# Fitting an antibody Fv to the quinol monooxygenase YgiN

This site on YgiN, a quinol monooxygenase from Pseudomonadota, poses a mixed chemical problem. Its helices and strands form a pocket where aromatic and methionine side chains lie among polar groups, while the neighbouring surface combines leucines with acids and arginines. A binder must cover the greasy parts while finding partners for the polar groups it shields from water.

Target sequence: MNAPLVIIALVRARPGAQAELLAAQTRLVQETRKAPGCIRYELNLSEDGSGRVAFVEQWESPALWQQHMQSPYMQAFRDSAGHLIGEFDLLQMRQAA

Starting antibody: VH: EVQLVESGGGLVQPGGSLRLSCAASGFIFADYRMNWVRQAPGKGLEWVGQIRPKLLLGTTHYAESVKGRFTISRDDSKNSLYLQMNSLKTEDTAVYYCARLGDDDFYKMYWGQGTTVTVSS VL: DIVMTQTPLSLSVTPGQPASISCKSSQSVVGYFGKIELNWVLQKPGQSPQRLIYEASERDSGVPDRFSGSGSGTDFTLKISRVEAEDVGVYYCMQSVNPITFGQGTKLEIK

The two are predicted to dock like this:
């Protein structure tokens, strides 16, 4: 039995792009929650005033997460909103408890 | 003004060890990914490795050529980046740069002046 | 690791003439959410490297407008519309999607 895949993605918009990026990210959450294998997909705002957000994701398998990344709605997000991103990092993890 | 100052370079025999330091000033060091990049004499730039901020669990990544031999660490209270180099080879001879390798309009790119490591018998 | 391949590796240009450098990556350098993580870096003789272009096409502050970057996915180009003597040095493409890698460098010289 394999533990669920966990993804933590940290994002901050370019100066002046926060509201536009957040709107696009909110729409992405709605589409992603319908995806096969998506257990959890949450968009969280930092409380430190930085404007940084964190995606907390949980997927049944790496294969289903890869399928999500290849989806038309994911490509639409990249095309429309990728240029709004100033900071990005991603942690791929396995649930241990 | 952002400054990065490397130190600790020198002459060492193959199989030896050396520890490089990088003193940072002019920015909140704890918030940034930090990198080591090297340049062998007459050669191009080669990324050595990276350490993330504590917010990102302080994880490290290394070039395949140095994995298992080099260790990057940071001390945020001293605004300092370190490179521990073990099992040194002649191929490790290079100028070693401490770098903040910004990849967007928030995080400007800054490089130190470099410190020279020579590995020869 | 993503391999970055530059062409040409050496370029000799008459002052005032254009120059073009190609960089091809073995995999996409577009990040998970669509950020293009491709940079151009110049190392002038005797100096530490400096960034010219970030996100494939955005000039860093203080970089003359004769420098421009373009491209997408795996195929990128740096252009200098009119080469000046101060432009001599080695140009590297650099990607930061998954372990940072540099191209081999392109040495630009004045004819």
């Amino acid at each position: 039995m394999n533990a669920p895949l966990v993804i933590i993605a940290l994002v901050r918009a370019r100066p002046g792009a926060q509201a536009e990026l957040l709107a696009a990210q909110t729409r992405l959450v709605q589409e992603t929650r319908k995806a096969p294998g998506c257990i959890r997909y949450e968009l969280n705002l930092s409380e430190d005033g930085s404007g940084r957000v964190a995606f907390v994701e949980q997927w049944e398998s790496p294969a289903l997460w890869q399928q999500h990344m290849q989806s038309p709605y994911m490509q639409a997000f990249r095309d429309s909103a990728g240029h709004l991103i100033g900071e990005f990092d991603l942690l791929q993890m396995r649930q241990a408890a | 003004e952002v400054q990065l100052v490397e130190s600790g370079g020198g002459l060492v025999q193959p199989g030896g060890s050396l520890r490089l330091s990088c003193a940072a000033s002019g920015f909140i060091f704890a918030d940034y990914r930090m990198n080591w990049v090297r340049q062998a004499p007459g050669k191009g730039l080669e990324w050595v490795g990276q350490i993330r901020p504590k917010l990102l669990l302080g994880t490290t990544h290394y070039a395949e050529s140095v994995k298992g031999r080099f260790t990057i660490s940071r001390d945020d209270s001293k605004n300092s980046l370190y490179l521990q180099m073990n099992s040194l080879k002649t191929e490790d001879t290079a100028v070693y740069y401490c770098a903040r390798l910004g990849d967007d309009d928030f995080y400007k790119m800054y490089w130190g002046q470099g410190t020279t490591v020579t590995v020869s018998s | 690791d993503i391999v970055m391949t530059q062409t040409p590796l050496s370029l000799s240009v008459t002052p005032g003439q254009p120059a073009s450098i190609s960089c091809k990556s073995s995999q996409s350098v577009v990040g998970y959410f669509g950020k293009i993580e491709l940079n151009w870096v110049l190392q002038k003789p005797g100096q530490s490297p400096q960034r010219l272009i970030y996100e494939a096409s955005e000039r860093d502050s203080g970089v003359p407008d004769r420098f421009s970057g373009s491209g997408s996915g795996t195929d990128f180009t740096l252009k200098i519309s009119r080469v000046e003597a101060e432009d001599v040095g080695v140009y590297y493409c650099m990607q930061s999607v998954n372990p940072i890698t540099f191209g081999q460098g392109t040495k630009l010289e004045i004819k």

All structures and outcomes here are computed rather than measured, with each mutation judged by how a structure predictor rates the interface. HC and LC mark the antibody's heavy and light chains, and numbering is sequential along each chain. Every step is compared with the parent sequence, the best design up to that point.

## Step 1: LC Y32Q + LC N98Q

LC Y32Q + LC N98Q ranks far lower than the parent sequence. LC Y32, in CDR-L1, hydrogen bonds to target E57, W65 and H68 and rests against W65, M69, M74, F88 and L90. LC N98, in CDR-L3, has no lasting contact. The variant cannot be placed reliably, but the lost ring is the likelier cause, since glutamine offers polarity without a broad packing surface.

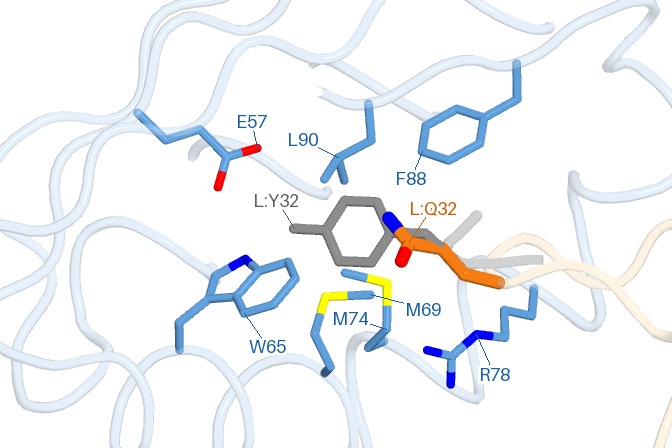
LC Y32Q near target E57, W65, M74 and F88, with the old side chain gray, the new one orange and target residues blue. These views use one predicted model apiece and draw its polar contacts as dashes; only those that persist from model to model count as bonds in the text.

## Step 2: HC R52Y + LC Y32V

This pair is predicted to diminish binding greatly. In the parent sequence, HC R52 of CDR-H2 forms a salt bridge with target D89 and lies against L91. Tyrosine cannot supply that charge, and valine at LC 32 has neither the reach nor the hydroxyl of the residue it replaces. With no dependable model of the new complex, either loss could be responsible.

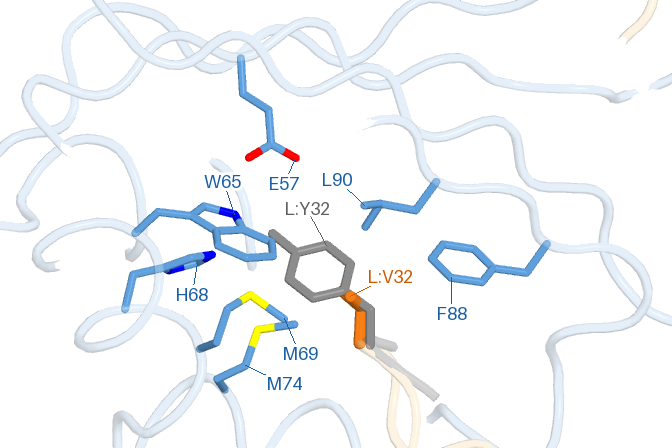
LC Y32V among target E57, W65, H68 and F88.

## Step 3: LC Y32L + LC E55S

LC Y32L + LC E55S is far inferior by the score. Leucine keeps LC 32 hydrophobic, but its side chain cannot hydrogen bond. Serine removes the charge that lets LC E55, in CDR-L2, pair with target R14. Both mutations plausibly cost polar interactions, although the variant's own contacts are uncertain.

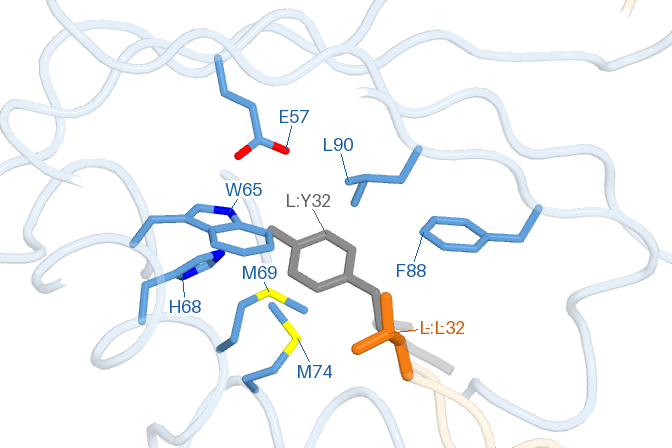
LC Y32L with target E57, H68, M69 and M74.

## Step 4: LC Y32V + LC K35Q

The antibody carrying these mutations is predicted to bind much more weakly. LC K35, in CDR-L1, lies along target I85 and G86 and hydrogen bonds to the G86 backbone. Glutamine could in principle make a similar bond, so suspicion falls more on the short valine. No trustworthy binding geometry emerges to check this.

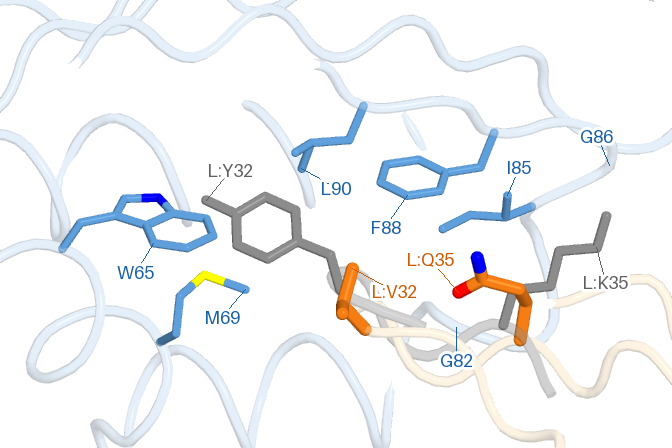
LC Y32V + LC K35Q beside target W65, I85, G86 and F88.

## Step 5: LC Y32W + LC K35N

LC Y32W + LC K35N is predicted to be very harmful, and the antibody's placement becomes uncertain. Tryptophan is aromatic, but it is bulkier than tyrosine and holds its donor elsewhere, which may not suit target E57 and H68. Asparagine may also be too short to reach the target G86 backbone as lysine does.

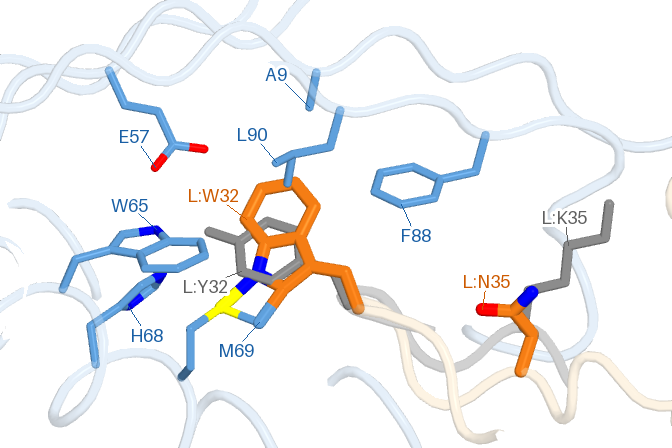
LC Y32W + LC K35N with target A9, E57, W65 and H68.

## Step 6: HC R52Y + HC D104K

This combination ranks lower than the parent sequence. It removes the arginine that pairs with target D89 and reverses the charge of HC D104, a CDR-H3 residue that only grazes target E87. Lysine might seem a good neighbour for that glutamate, but target R14 is also close and could repel it. The modelled complex is too uncertain to separate these effects.

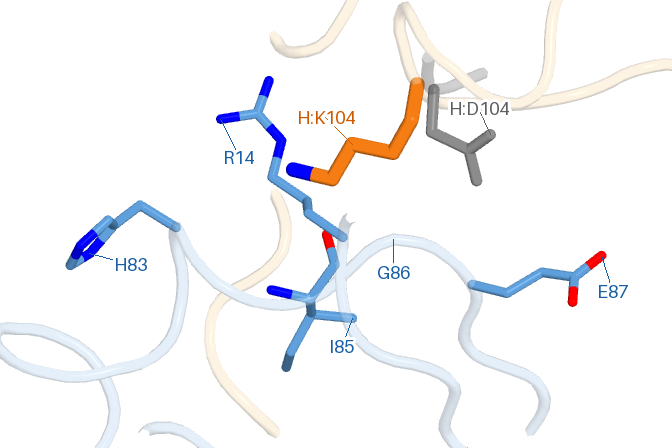
HC D104K near target R14, G86 and E87.

## Step 7: HC L55P + LC Y32W

Predicted binding falls sharply with HC L55P + LC Y32W. HC L55 has no consistent target contact in the parent sequence, though proline could distort CDR-H2. No reliable complex is obtained. Tryptophan at LC 32 has now fared badly with different companions, which suggests that aromatic character alone does not replace tyrosine.

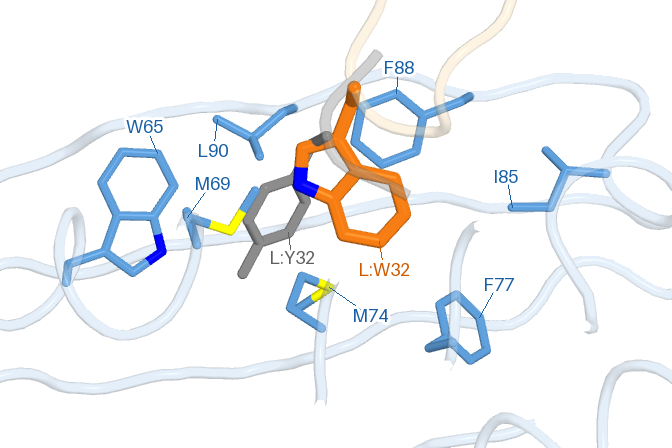
LC Y32W among target W65, M69, M74 and F77.

## Step 8: HC D105A + LC E37R

HC D105A + LC E37R ranks far below the parent sequence. The old contacts do not explain this: HC D105 has no stable partner on the target, and LC E37 merely brushes target F88. The new contacts cannot be established. Removing acids and adding a bulky cation may disturb the loops or the charge balance near the target's arginines.

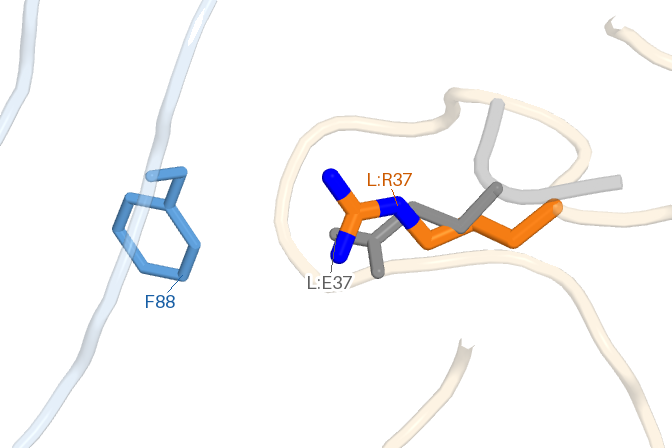
LC E37R beside target F88.

## Step 9: LC F33D + LC G34T

These adjacent CDR-L1 mutations are predicted to be strongly harmful. LC F33 nestles among target A9, V11, L28, F55, M74, F77, I85 and F88, while LC G34 sits at the edge of contact with target R78 and G82. The variant has no clear docking position. Burying aspartate in such a greasy pocket would probably be costly, though threonine may contribute by restricting the backbone.

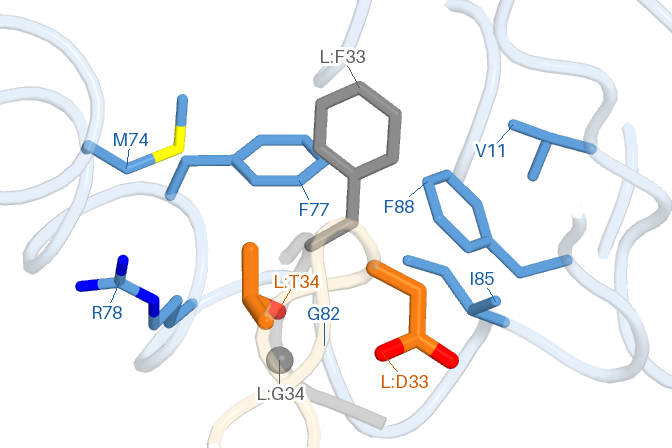
LC F33D + LC G34T with target V11, F77, R78 and F88.

## Step 10: HC R33K + LC Y32N

By the score, HC R33K + LC Y32N is much inferior. HC R33, in CDR-H1, forms a salt bridge with target D89 and hydrogen bonds to the F88 backbone. Lysine retains the charge, whereas asparagine at LC 32 gives up the whole ring. The latter is the more drastic change, but there is no credible structure to assign the loss.

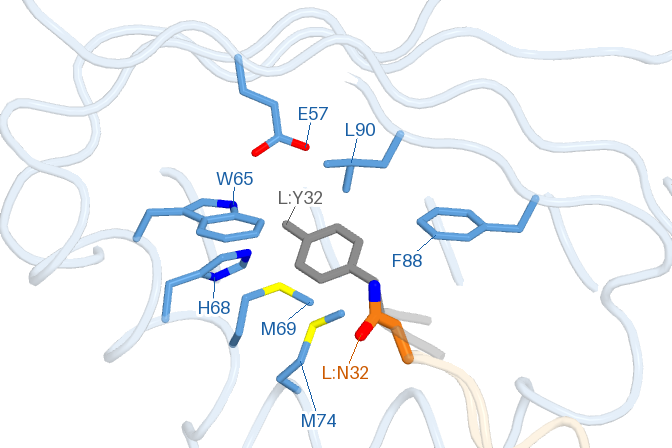
LC Y32N near target E57, W65, H68 and L90.

## Step 11: HC D104Q + HC D105L

This CDR-H3 variant is predicted to bind far more weakly. Its placement is unreliable, and the original aspartates hardly contact the target, so direct contacts offer little explanation. As in steps 6 and 8, the loop loses negative charge, which may matter for its shape or its attraction to target R14. The starting antibody remains the parent sequence.

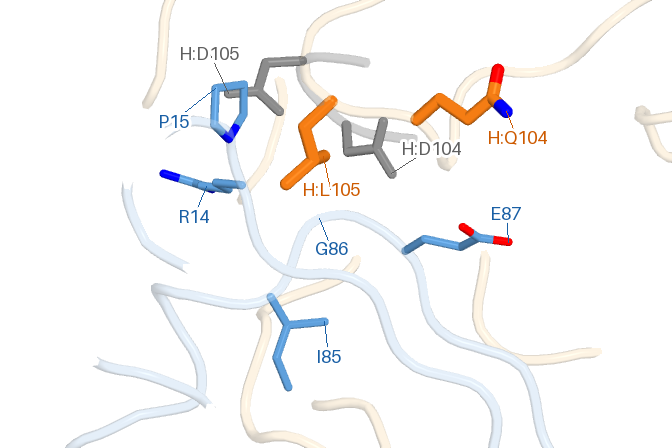
HC D104Q + HC D105L laid onto the parent sequence's pose, near target R14, P15 and E87.

## Step 12: HC R33K + HC L56M

HC R33K + HC L56M is predicted to boost binding, and both mutations enter the parent sequence. HC K33 still rests against target D89, although this model lacks the arginine's salt bridge and backbone hydrogen bond. HC M56, in CDR-H2, keeps the leucine's contacts with target L10 and D89 and adds L91. Elsewhere, HC L55 meets target L10 and HC Y107 meets target R12.

Flexible methionine may follow the strand surface better than branched leucine, but the gain belongs to the pair. The tolerance of lysine here also points toward LC Y32N as the main problem in step 10.

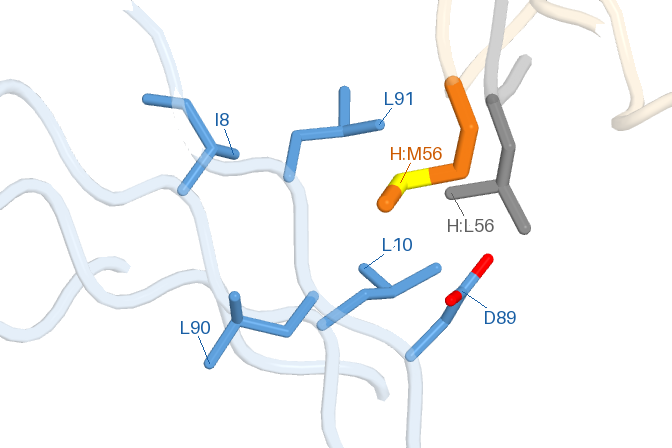
HC L56M against target L10, D89 and L91.

## Step 13: LC G31A + LC G34L

LC G31A + LC G34L ranks higher and is carried forward. Both glycines only skim the target around R78. LC A31 now lightly touches target M69, while LC L34 lies against the helical residues M74, Q75 and R78 of the target. Leucine probably covers unused surface, and replacing glycines may also stiffen CDR-L1.

The wider interface adjusts too. HC D31 gains a salt bridge with target R12, and HC D103 contacts target E87 and hydrogen bonds to the F88 backbone. LC Y32 loses its hydrogen bonds to target W65 and R78, the latter a backbone bond, and LC F33 leaves target V11. A predicted gain can therefore include local losses.

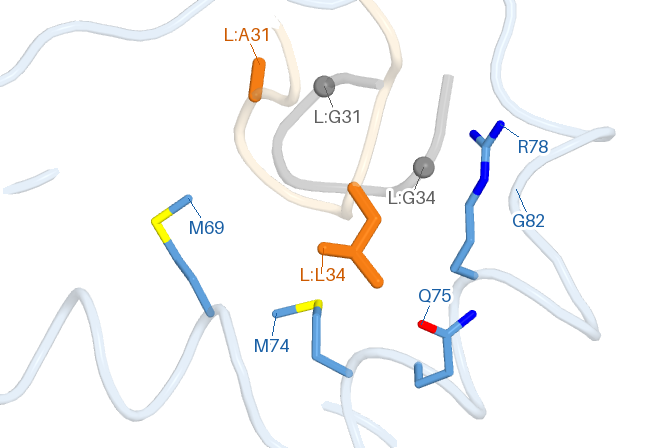
LC G31A + LC G34L beside target M69, M74, Q75 and R78.

## Step 14: HC M56I + LC F33N

This pair is predicted to diminish binding severely, so the parent sequence stays unchanged. HC M56 by now spans target L10, D89, L90 and L91, a fit that branched isoleucine may not reproduce. Asparagine at LC 33 removes the ring lying against target L28, F55, F77 and F88. The new geometry is unresolved, but the result agrees with step 9 in suggesting that small polar groups suit this pocket poorly.

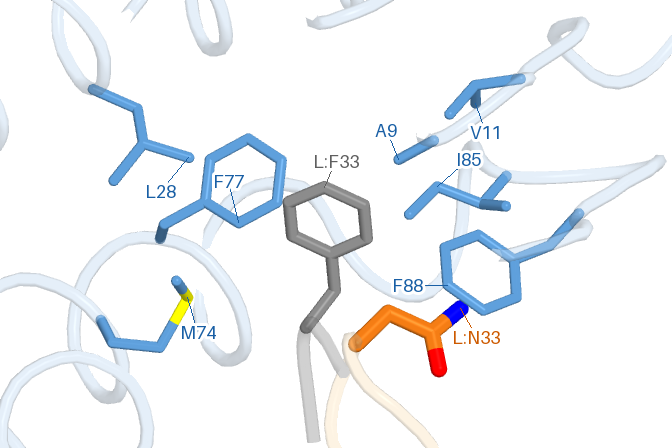
LC F33N among target A9, L28, F77 and F88.

## Step 15: HC P53I + HC L57F

HC P53I + HC L57F is predicted to be helpful, and both CDR-H2 mutations are kept. HC P53 has no persistent contact, whereas isoleucine leans on target R52. HC L57 only grazes target L91 and M93, whereas phenylalanine settles against I8 and L91. HC M56 also reaches target I8, and HC T59 reaches target L91. Together, the larger side chains appear to extend hydrophobic coverage of the strands.

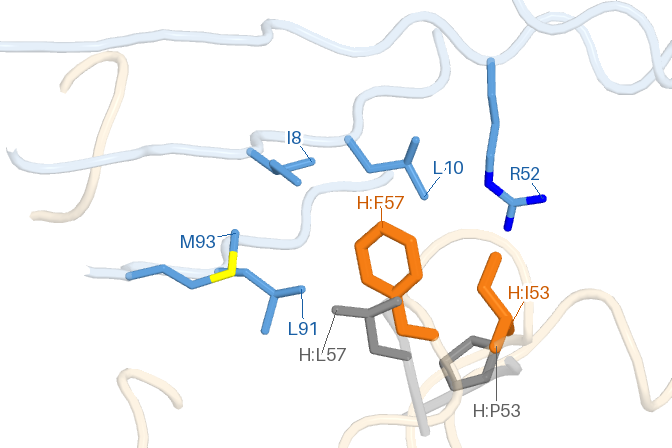
HC P53I + HC L57F with target I8, L10, R52 and L91.

## The resulting antibody

The best design comes from step 15 and ranks far above the start. It carries HC R33K + HC P53I + HC L56M + HC L57F + LC G31A + LC G34L.

Final sequence: VH: EVQLVESGGGLVQPGGSLRLSCAASGFIFADYKMNWVRQAPGKGLEWVGQIRIKLMFGTTHYAESVKGRFTISRDDSKNSLYLQMNSLKTEDTAVYYCARLGDDDFYKMYWGQGTTVTVSS VL: DIVMTQTPLSLSVTPGQPASISCKSSQSVVAYFLKIELNWVLQKPGQSPQRLIYEASERDSGVPDRFSGSGSGTDFTLKISRVEAEDVGVYYCMQSVNPITFGQGTKLEIK

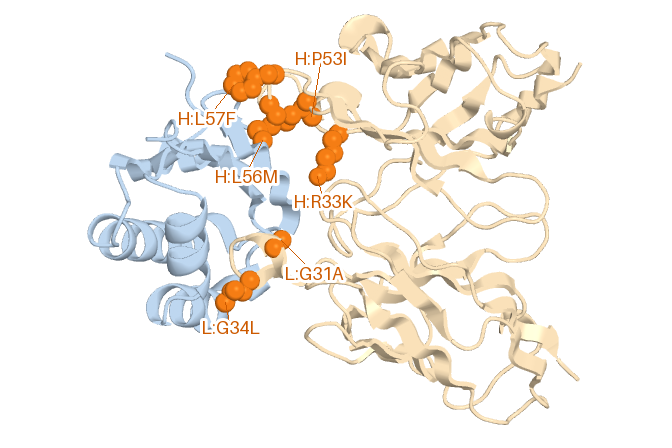
The whole final complex, with the target pale blue, the antibody pale orange and side chains that differ from the start as orange spheres.

## What YgiN wants from a binder

The predictions favor aromatic anchors in CDR-L1. Tyrosine at LC 32 combines ring packing with hydrogen bonds, in the final model to target Y41, E57 and H68. Phenylalanine at LC 33 fills the greasier part of the pocket. Beside them, alanine at LC 31 and leucine at LC 34 are favored together, with the leucine covering the adjacent helix.

Along the strands, the models favor positive side chains at HC 33 and HC 52, both of which form salt bridges with target D89 in the final complex. Hydrophobic HC L55, M56 and F57 cover the patch of target I8, L10 and L91, with HC I53 against target R52. Acids complement the surrounding arginines: HC D31 pairs with target R12 and R52, HC D104 and D105 with target R14, and LC E55 with target R78.

The predictions argue against replacing LC Y32, even with tryptophan, placing small polar residues at LC 33, exchanging HC R52 for tyrosine, or stripping acids from CDR-H3. Because every mutation is tested with a companion, these preferences for individual positions remain inferences.